The target is a metal-binding protein from Microbulbifer, or possibly one domain of it. Its binding site combines parts of a helix, a strand and the adjoining loops.

Target sequence: MLEGWVKRAFLSLMFAASLAGIAIAESTGNTAAMVVYKHPLCFCCNKWITHLKENDLETTSVFKVDMQGVKRKWGIPRGMEGCHTAIWHDRYVFEGHVPALHIQKFLASPPEGSVGLIVAGMPIGSPGMEDGEKFEPYNIYLLLKGGDYRLYARIEKPDET

The starting design is a 92-residue minibinder: DPNALNEEEREKALGIIIIMVLRILQEQLAKRGLSMTPDVESEVLEIIYNATEEYMAKNPDMTEEDIDAVVEMLAAELFDEVERLVKEDAAQ

Co-folded model of the target and the binder:
Amino acid sequence: MLEGWVKRAFLSLMFAASLAGIAIAESTGNTAAMVVYKHPLCFCCNKWITHLKENDLETTSVFKVDMQGVKRKWGIPRGMEGCHTAIWHDRYVFEGHVPALHIQKFLASPPEGSVGLIVAGMPIGSPGMEDGEKFEPYNIYLLLKGGDYRLYARIEKPDET
Amino acid sequence: DPNALNEEEREKALGIIIIMVLRILQEQLAKRGLSMTPDVESEVLEIIYNATEEYMAKNPDMTEEDIDAVVEMLAAELFDEVERLVKEDAAQ
């Protein structure tokens, strides 16, 4: 008599838990807009990722030991490599410390034939490379299909980003 | 604790631990005739990252001198799961 009543109450709780679990699973959608490929020893990448998140660009990280394989796949020119390679929806590449503002501008109106944006190296004062008042002016390059590139923007001061 | 890693040092320790654990796991797998594909390697790196971050969150007083012991502990704890992943990938 007591066991029967308990079993009925337990079945009702199991039903509610199952529905809650299903709803949680359905809400998690695989919508990471930006996949950041980084070597485990790339420490400046974390500060850049924080900069993106602070500007409403959601990211997921993927560790790679062979970063050159990723860069070759996306056609990053030799001599223009950054420390990390970020991929937006398997469509556009953002190489290195590209400011969130310029990523958002690019995505809003991608130039015809573009592959993405590049900031070569790790310019002092670029997003994630802040070093007090020190600042190294740098270029943001537009990468085009076929491996060509051209100037997209020049950053002369920290407040331009 | 004056010897505890600061935030910057913890980030560096995290990356070092990940690489050292991966190397140990790869060496142990090689003794068994096994190796990782690039896709499995990325998955294993993520497993190591999550385990390391969990350990470091529970151990705020961790020092640089603890790194080798943490590496050995994590490699031992993760080996069975990693071996299963490698074997399952090889069977495909």

On the target, loop residues H39, P40 and L41 lead into a helix bearing F43 and N46. The rest of the site is formed by strand residues V62 and F63 and the following loop residues K64, V65 and D66. All structures and effects on binding described here are computed, and none is measured. Each round makes a mutation in the parent sequence, meaning the best design so far, and is compared with it.

Round 1 makes I19H in the binder's first helix, and predicted affinity is much lower. I19 rests against target H39 and P40, whereas the histidine variant has no reliably modelled binding position. A polar ring is probably a poor substitute for a branched hydrocarbon against this loop. I19 stays.

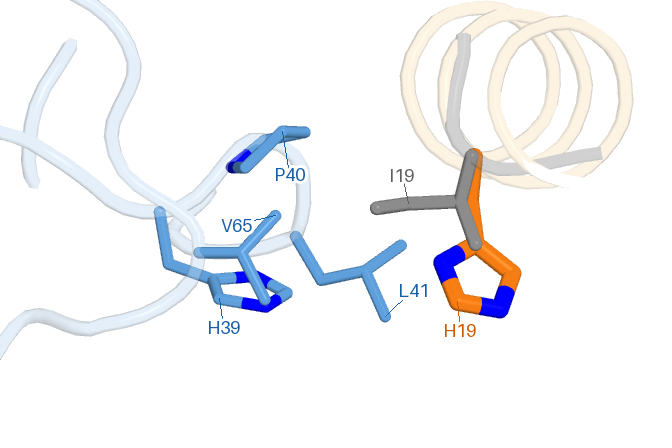
I19H is laid onto the parent's pose, with the old side chain in gray, the new one in orange and target H39, P40, L41 and V65 in blue. The close-ups each come from a single predicted structure, whose polar contacts are dashed; the discussion ignores those that don't recur across predictions.

Round 2 tries T37S, which leaves predicted affinity about the same. This position lies in a binder loop, where neither threonine nor serine keeps a lasting contact with the target. The lost methyl group seems to matter little, and the parent sequence is unchanged.

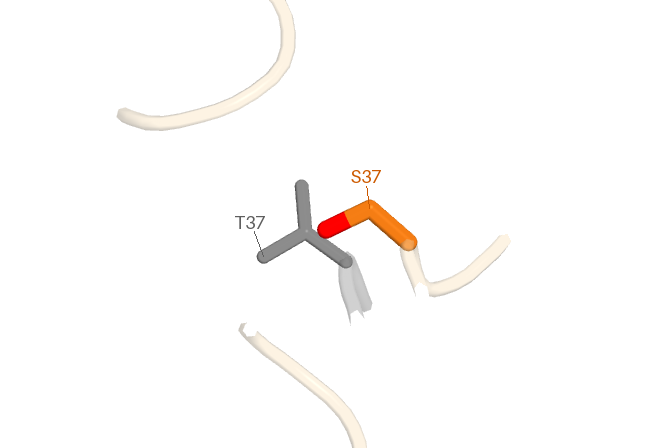
T37S is shown with no target residue close enough to be drawn.

With L45Y in round 3, predicted affinity is far lower. L45, in the binder's second helix, sits against target F63, but with tyrosine the complex cannot be placed with confidence. The larger, more rigid side chain may not fit the space that leucine occupies, and the mutation is dropped.

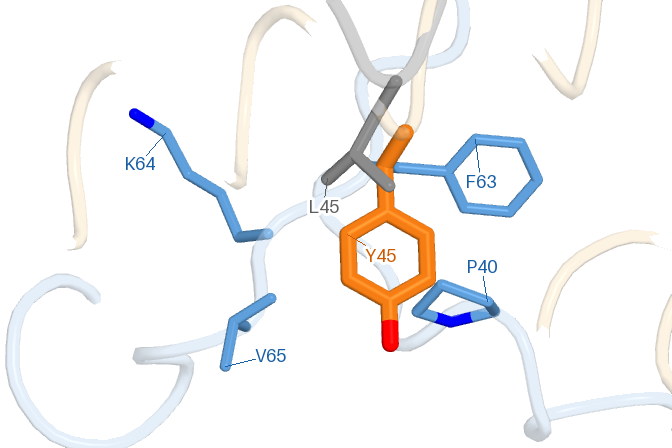
L45Y is shown with target P40, F63, K64 and V65.

Round 4 introduces P38E at the start of the second helix, and predicted affinity is higher. The proline only grazes target K64. With glutamate the binder shifts, and the new side chain lies near target D66. Two neighbouring negative charges would normally repel, so the contacts do not explain the gain. P38E enters the parent sequence.

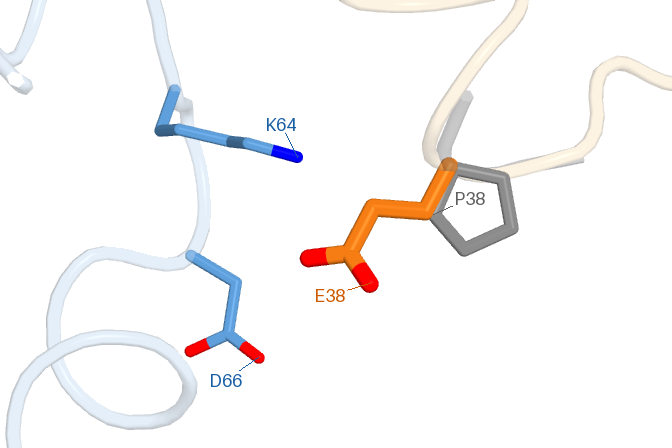
P38E is shown with target K64 and D66.

Round 5 tests L45F and gives a much lower predicted affinity. Leucine's contact with target F63 gives way to an uncertain binding arrangement. Phenylalanine lacks tyrosine's hydroxyl yet also fares badly, which suggests that the bulk or flat shape of the ring is the difficulty. L45 is retained.

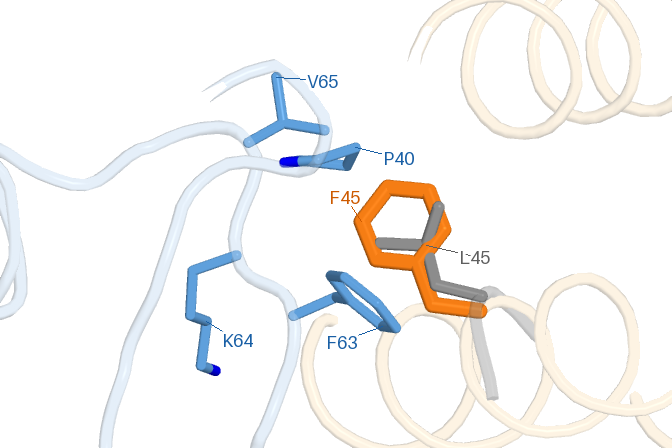
L45F is laid onto the parent's pose beside target P40, F63, K64 and V65.

In round 6, E11D makes no appreciable difference to predicted affinity. E11, in the first helix, brushes target F43 and N46, while the shorter aspartate brushes only F43 in a shifted pose. The charge is preserved and the contact given up is faint, which may be why little changes. The parent keeps E11.

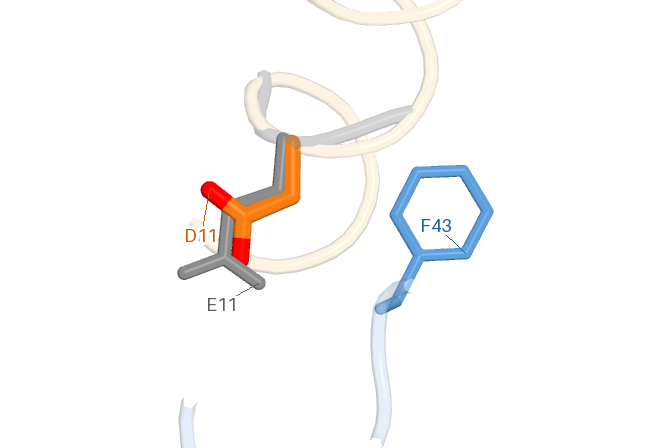
E11D is shown near target F43, with the old binder laid onto the new pose.

Round 7 makes K12M, and predicted affinity is essentially unchanged. Both side chains lie against target F43 from the first helix. Lysine has a long hydrocarbon stem beneath its charged tip, and in this parent methionine seems to offer the ring a comparable surface. The mutation is not carried forward.

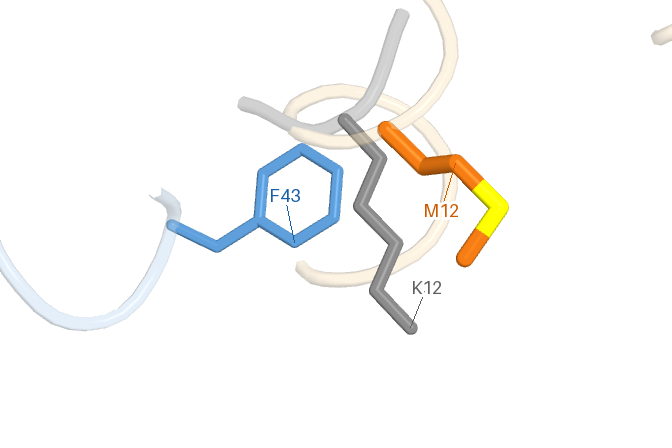
K12M is shown with target F43.

E38R, in round 8, sends predicted affinity far lower. E38 sits near the like charge of target D66, so arginine might be expected to form a salt bridge there. Instead, no dependable complex emerges. One possibility is that a long, positive side chain is unwelcome at the start of a helix, where glutamate and proline are both commonly accommodated. E38 stays.

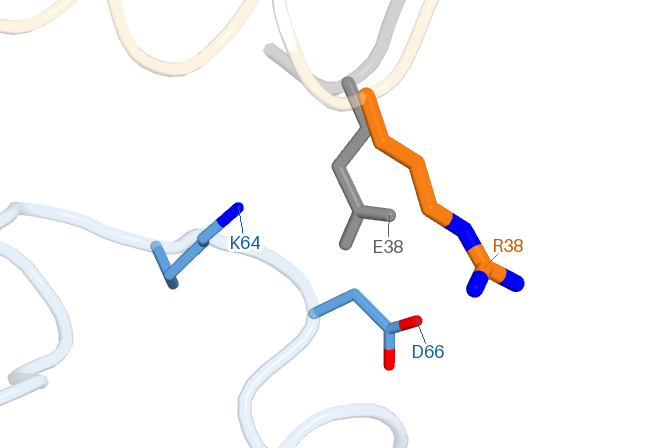
E38R is shown with target K64 and D66.

Round 9 tries S42Y in the second helix, and predicted affinity is much lower. S42 forms hydrogen bonds to the backbone of target F63 and to target K64, while the tyrosine variant has no well-defined placement. Tyrosine also has a hydroxyl, but carries it on a large ring that probably prevents a close approach to the target strand. The parent keeps serine.

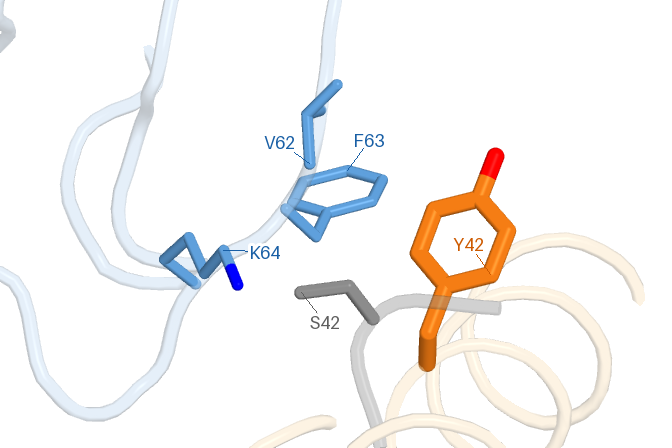
S42Y is shown with target V62, F63 and K64.

Round 10 brings Y49H, further along the second helix, and a higher predicted affinity. Both rings contact target F63, but the binder moves and its S42 loses the hydrogen bond to the F63 backbone. The smaller ring may allow a fit that outweighs this loss, though the contacts alone do not establish that. The parent sequence now carries P38E/Y49H.

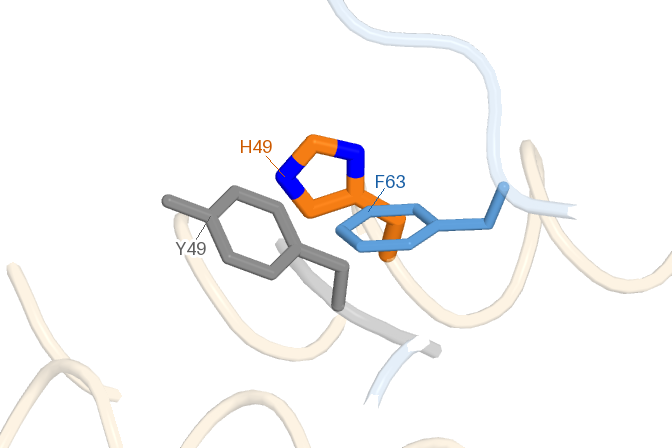
Y49H is shown with target F63.

For L45W in round 11, predicted affinity is far lower. In the current parent, L45 nestles against target F63 and K64, and with tryptophan the binding position becomes uncertain. Tyrosine, phenylalanine and tryptophan all fare badly here, pointing to a space that suits leucine and is too confined for a large ring. L45 remains.

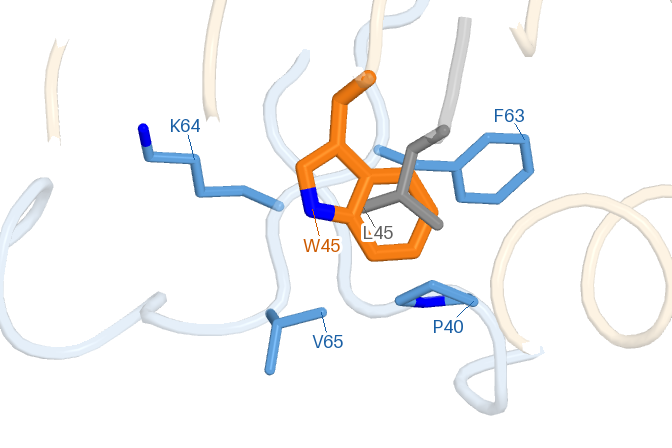
L45W is shown with target P40, F63, K64 and V65.

Round 12 makes I16F in the first helix, and predicted affinity is lower. I16 makes glancing contact with target L41 and F43, and phenylalanine keeps only the light touch on L41. The added hydrophobic surface brings no added packing, perhaps because the ring is poorly shaped for this edge of the interface. The mutation is set aside.

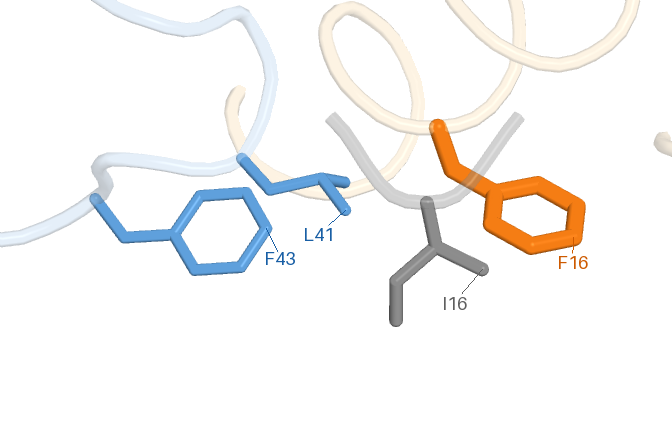
I16F is shown with target L41 and F43.

D39E in round 13 leaves predicted affinity roughly level. Neither acid holds a steady contact with the target from this position early in the second helix. Lengthening the side chain while keeping its charge appears to matter little in this pose, so D39 stays.

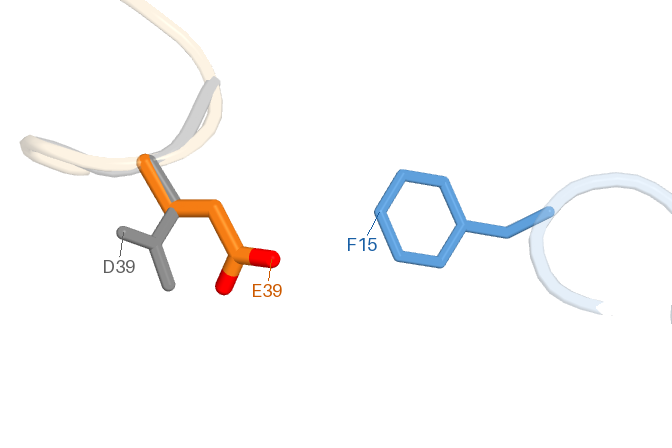
D39E is shown with target F15, with the old binder laid onto the new pose.

Round 14 applies K12M to the current parent, and predicted affinity is lower. As in round 7, lysine and methionine both lean on target F43, so that contact does not account for the drop. The two parents differ only by Y49H, and the shift that came with it may have changed what position 12 tolerates. K12 is kept.

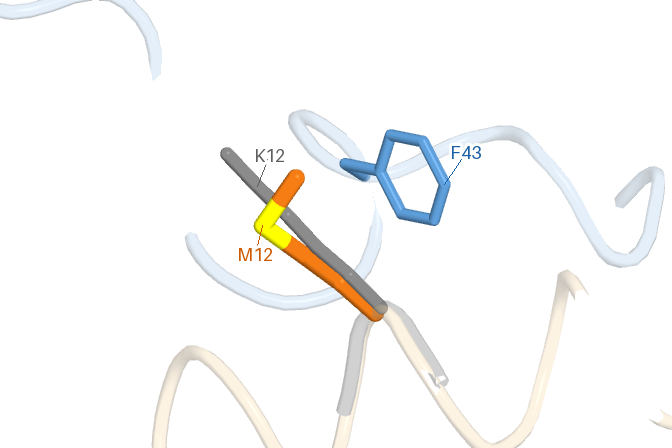
K12M is shown in the P38E/Y49H background with target F43.

In round 15, E11I gives a lower predicted affinity. Glutamate skims target F43 and N46, whereas isoleucine settles against N46 as the binder shifts. A hydrocarbon cannot hydrogen bond to the asparagine amide, and since aspartate is tolerated in round 6, this position may prefer a polar or acidic side chain. E11 stays.

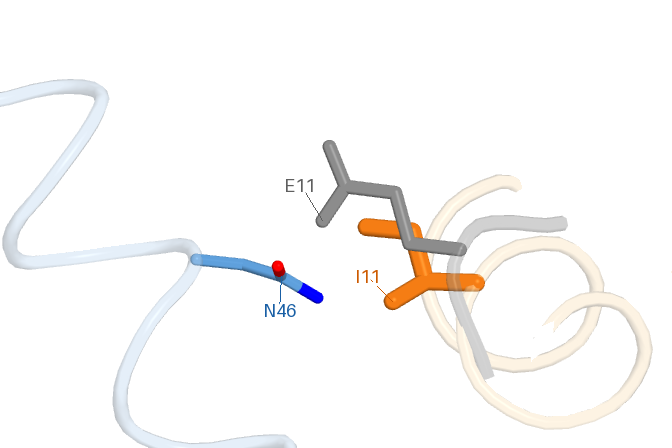
E11I is shown with target N46.

Round 16 tests I18M in the first helix, and predicted affinity is much higher. Methionine contacts target P40 and F63, as isoleucine does, but the pose changes and the second helix engages further. Binder D39 gains a salt bridge with target K64, binder E41 comes to rest against target V65, and binder S42 regains its hydrogen bond to the backbone of target F63. The flexible, unbranched methionine plausibly lets both helices seat more closely. The parent sequence becomes I18M/P38E/Y49H.

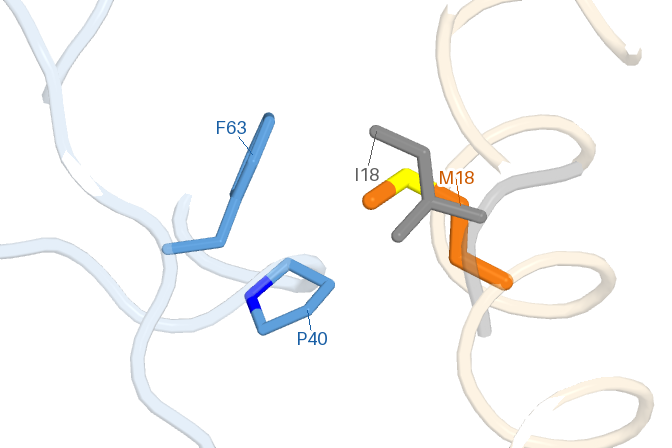
I18M is shown with target P40 and F63.

With M18F in round 17, predicted affinity is far lower. M18 lies against target P40 and F63, but the phenylalanine variant yields no trustworthy placement. Both isoleucine and methionine are accommodated here, so the likely problem is a broad, rigid ring that cannot adapt to those target residues. M18 is retained.

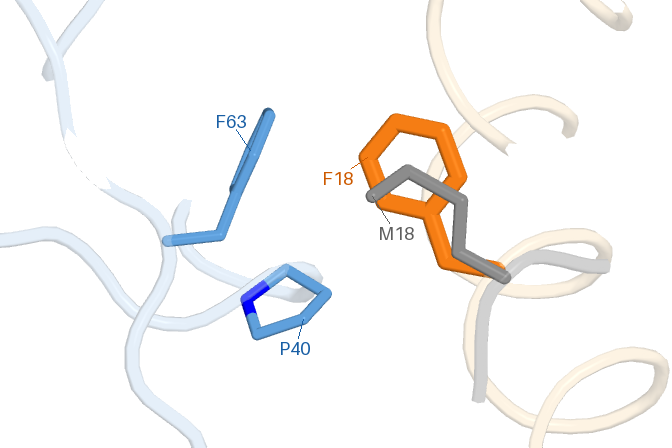
M18F is shown with target P40 and F63.

Round 18 makes E46Q in the second helix, with predicted affinity about the same. Glutamate just reaches target F63, and glutamine lightly touches target S61 and F63 in a shifted pose. The negative charge seems unimportant at this peripheral position, and the parent sequence is unchanged.

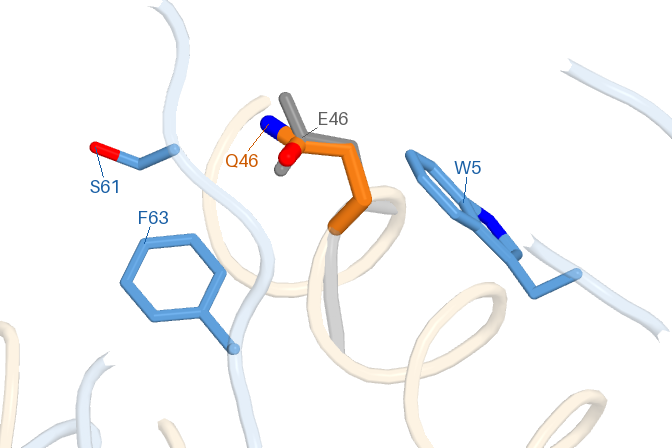
E46Q is shown with target W5, S61 and F63, with the old binder laid onto the new pose.

The best design of the series is I18M/P38E/Y49H, which has a confidently modelled interface and a much higher predicted affinity than the start. Its sequence is: DPNALNEEEREKALGIIMIMVLRILQEQLAKRGLSMTEDVESEVLEIIHNATEEYMAKNPDMTEEDIDAVVEMLAAELFDEVERLVKEDAAQ

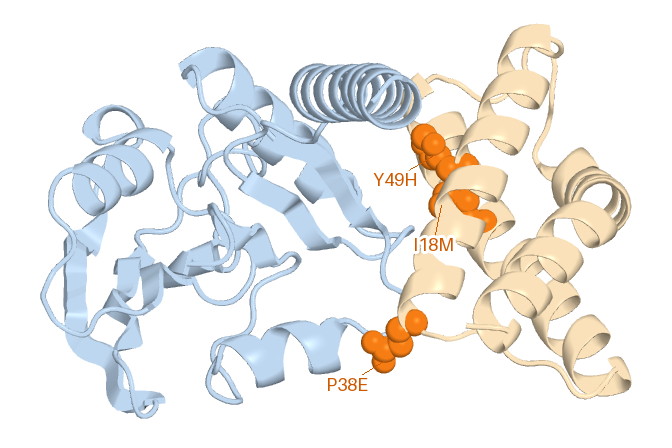
The whole final complex is shown with the target in pale blue, the binder in pale orange and the side chains of I18M/P38E/Y49H as orange spheres.

Against this target, the predictions favor a binder that covers target P40 and F63 with nonaromatic, hydrophobic side chains. Binder M18 and L45 each contact both residues in the final model, and binder I19 covers target H39, P40 and L41. Methionine is preferred to isoleucine at position 18, and histidine to tyrosine at position 49, which also meets target F63.

Around this core, the favored design has a small serine at position 42, hydrogen bonded to the backbone of target F63. Binder D39 pairs with target K64, and binder E41 lies against target V65. On the first helix, K12 rests on target F43 and E11 hydrogen bonds to target N46. Glutamate is favored at binder position 38 despite nearby target D66, for reasons the contacts leave open.

The predictions argue most strongly against large aromatic rings at binder positions 18, 42 and 45, histidine at 19 and arginine at 38. They also disfavor phenylalanine at 16, isoleucine at 11 and, once H49 is present, methionine at 12. Conservative mutations at the rim of the interface or outside it leave predicted affinity about where it is.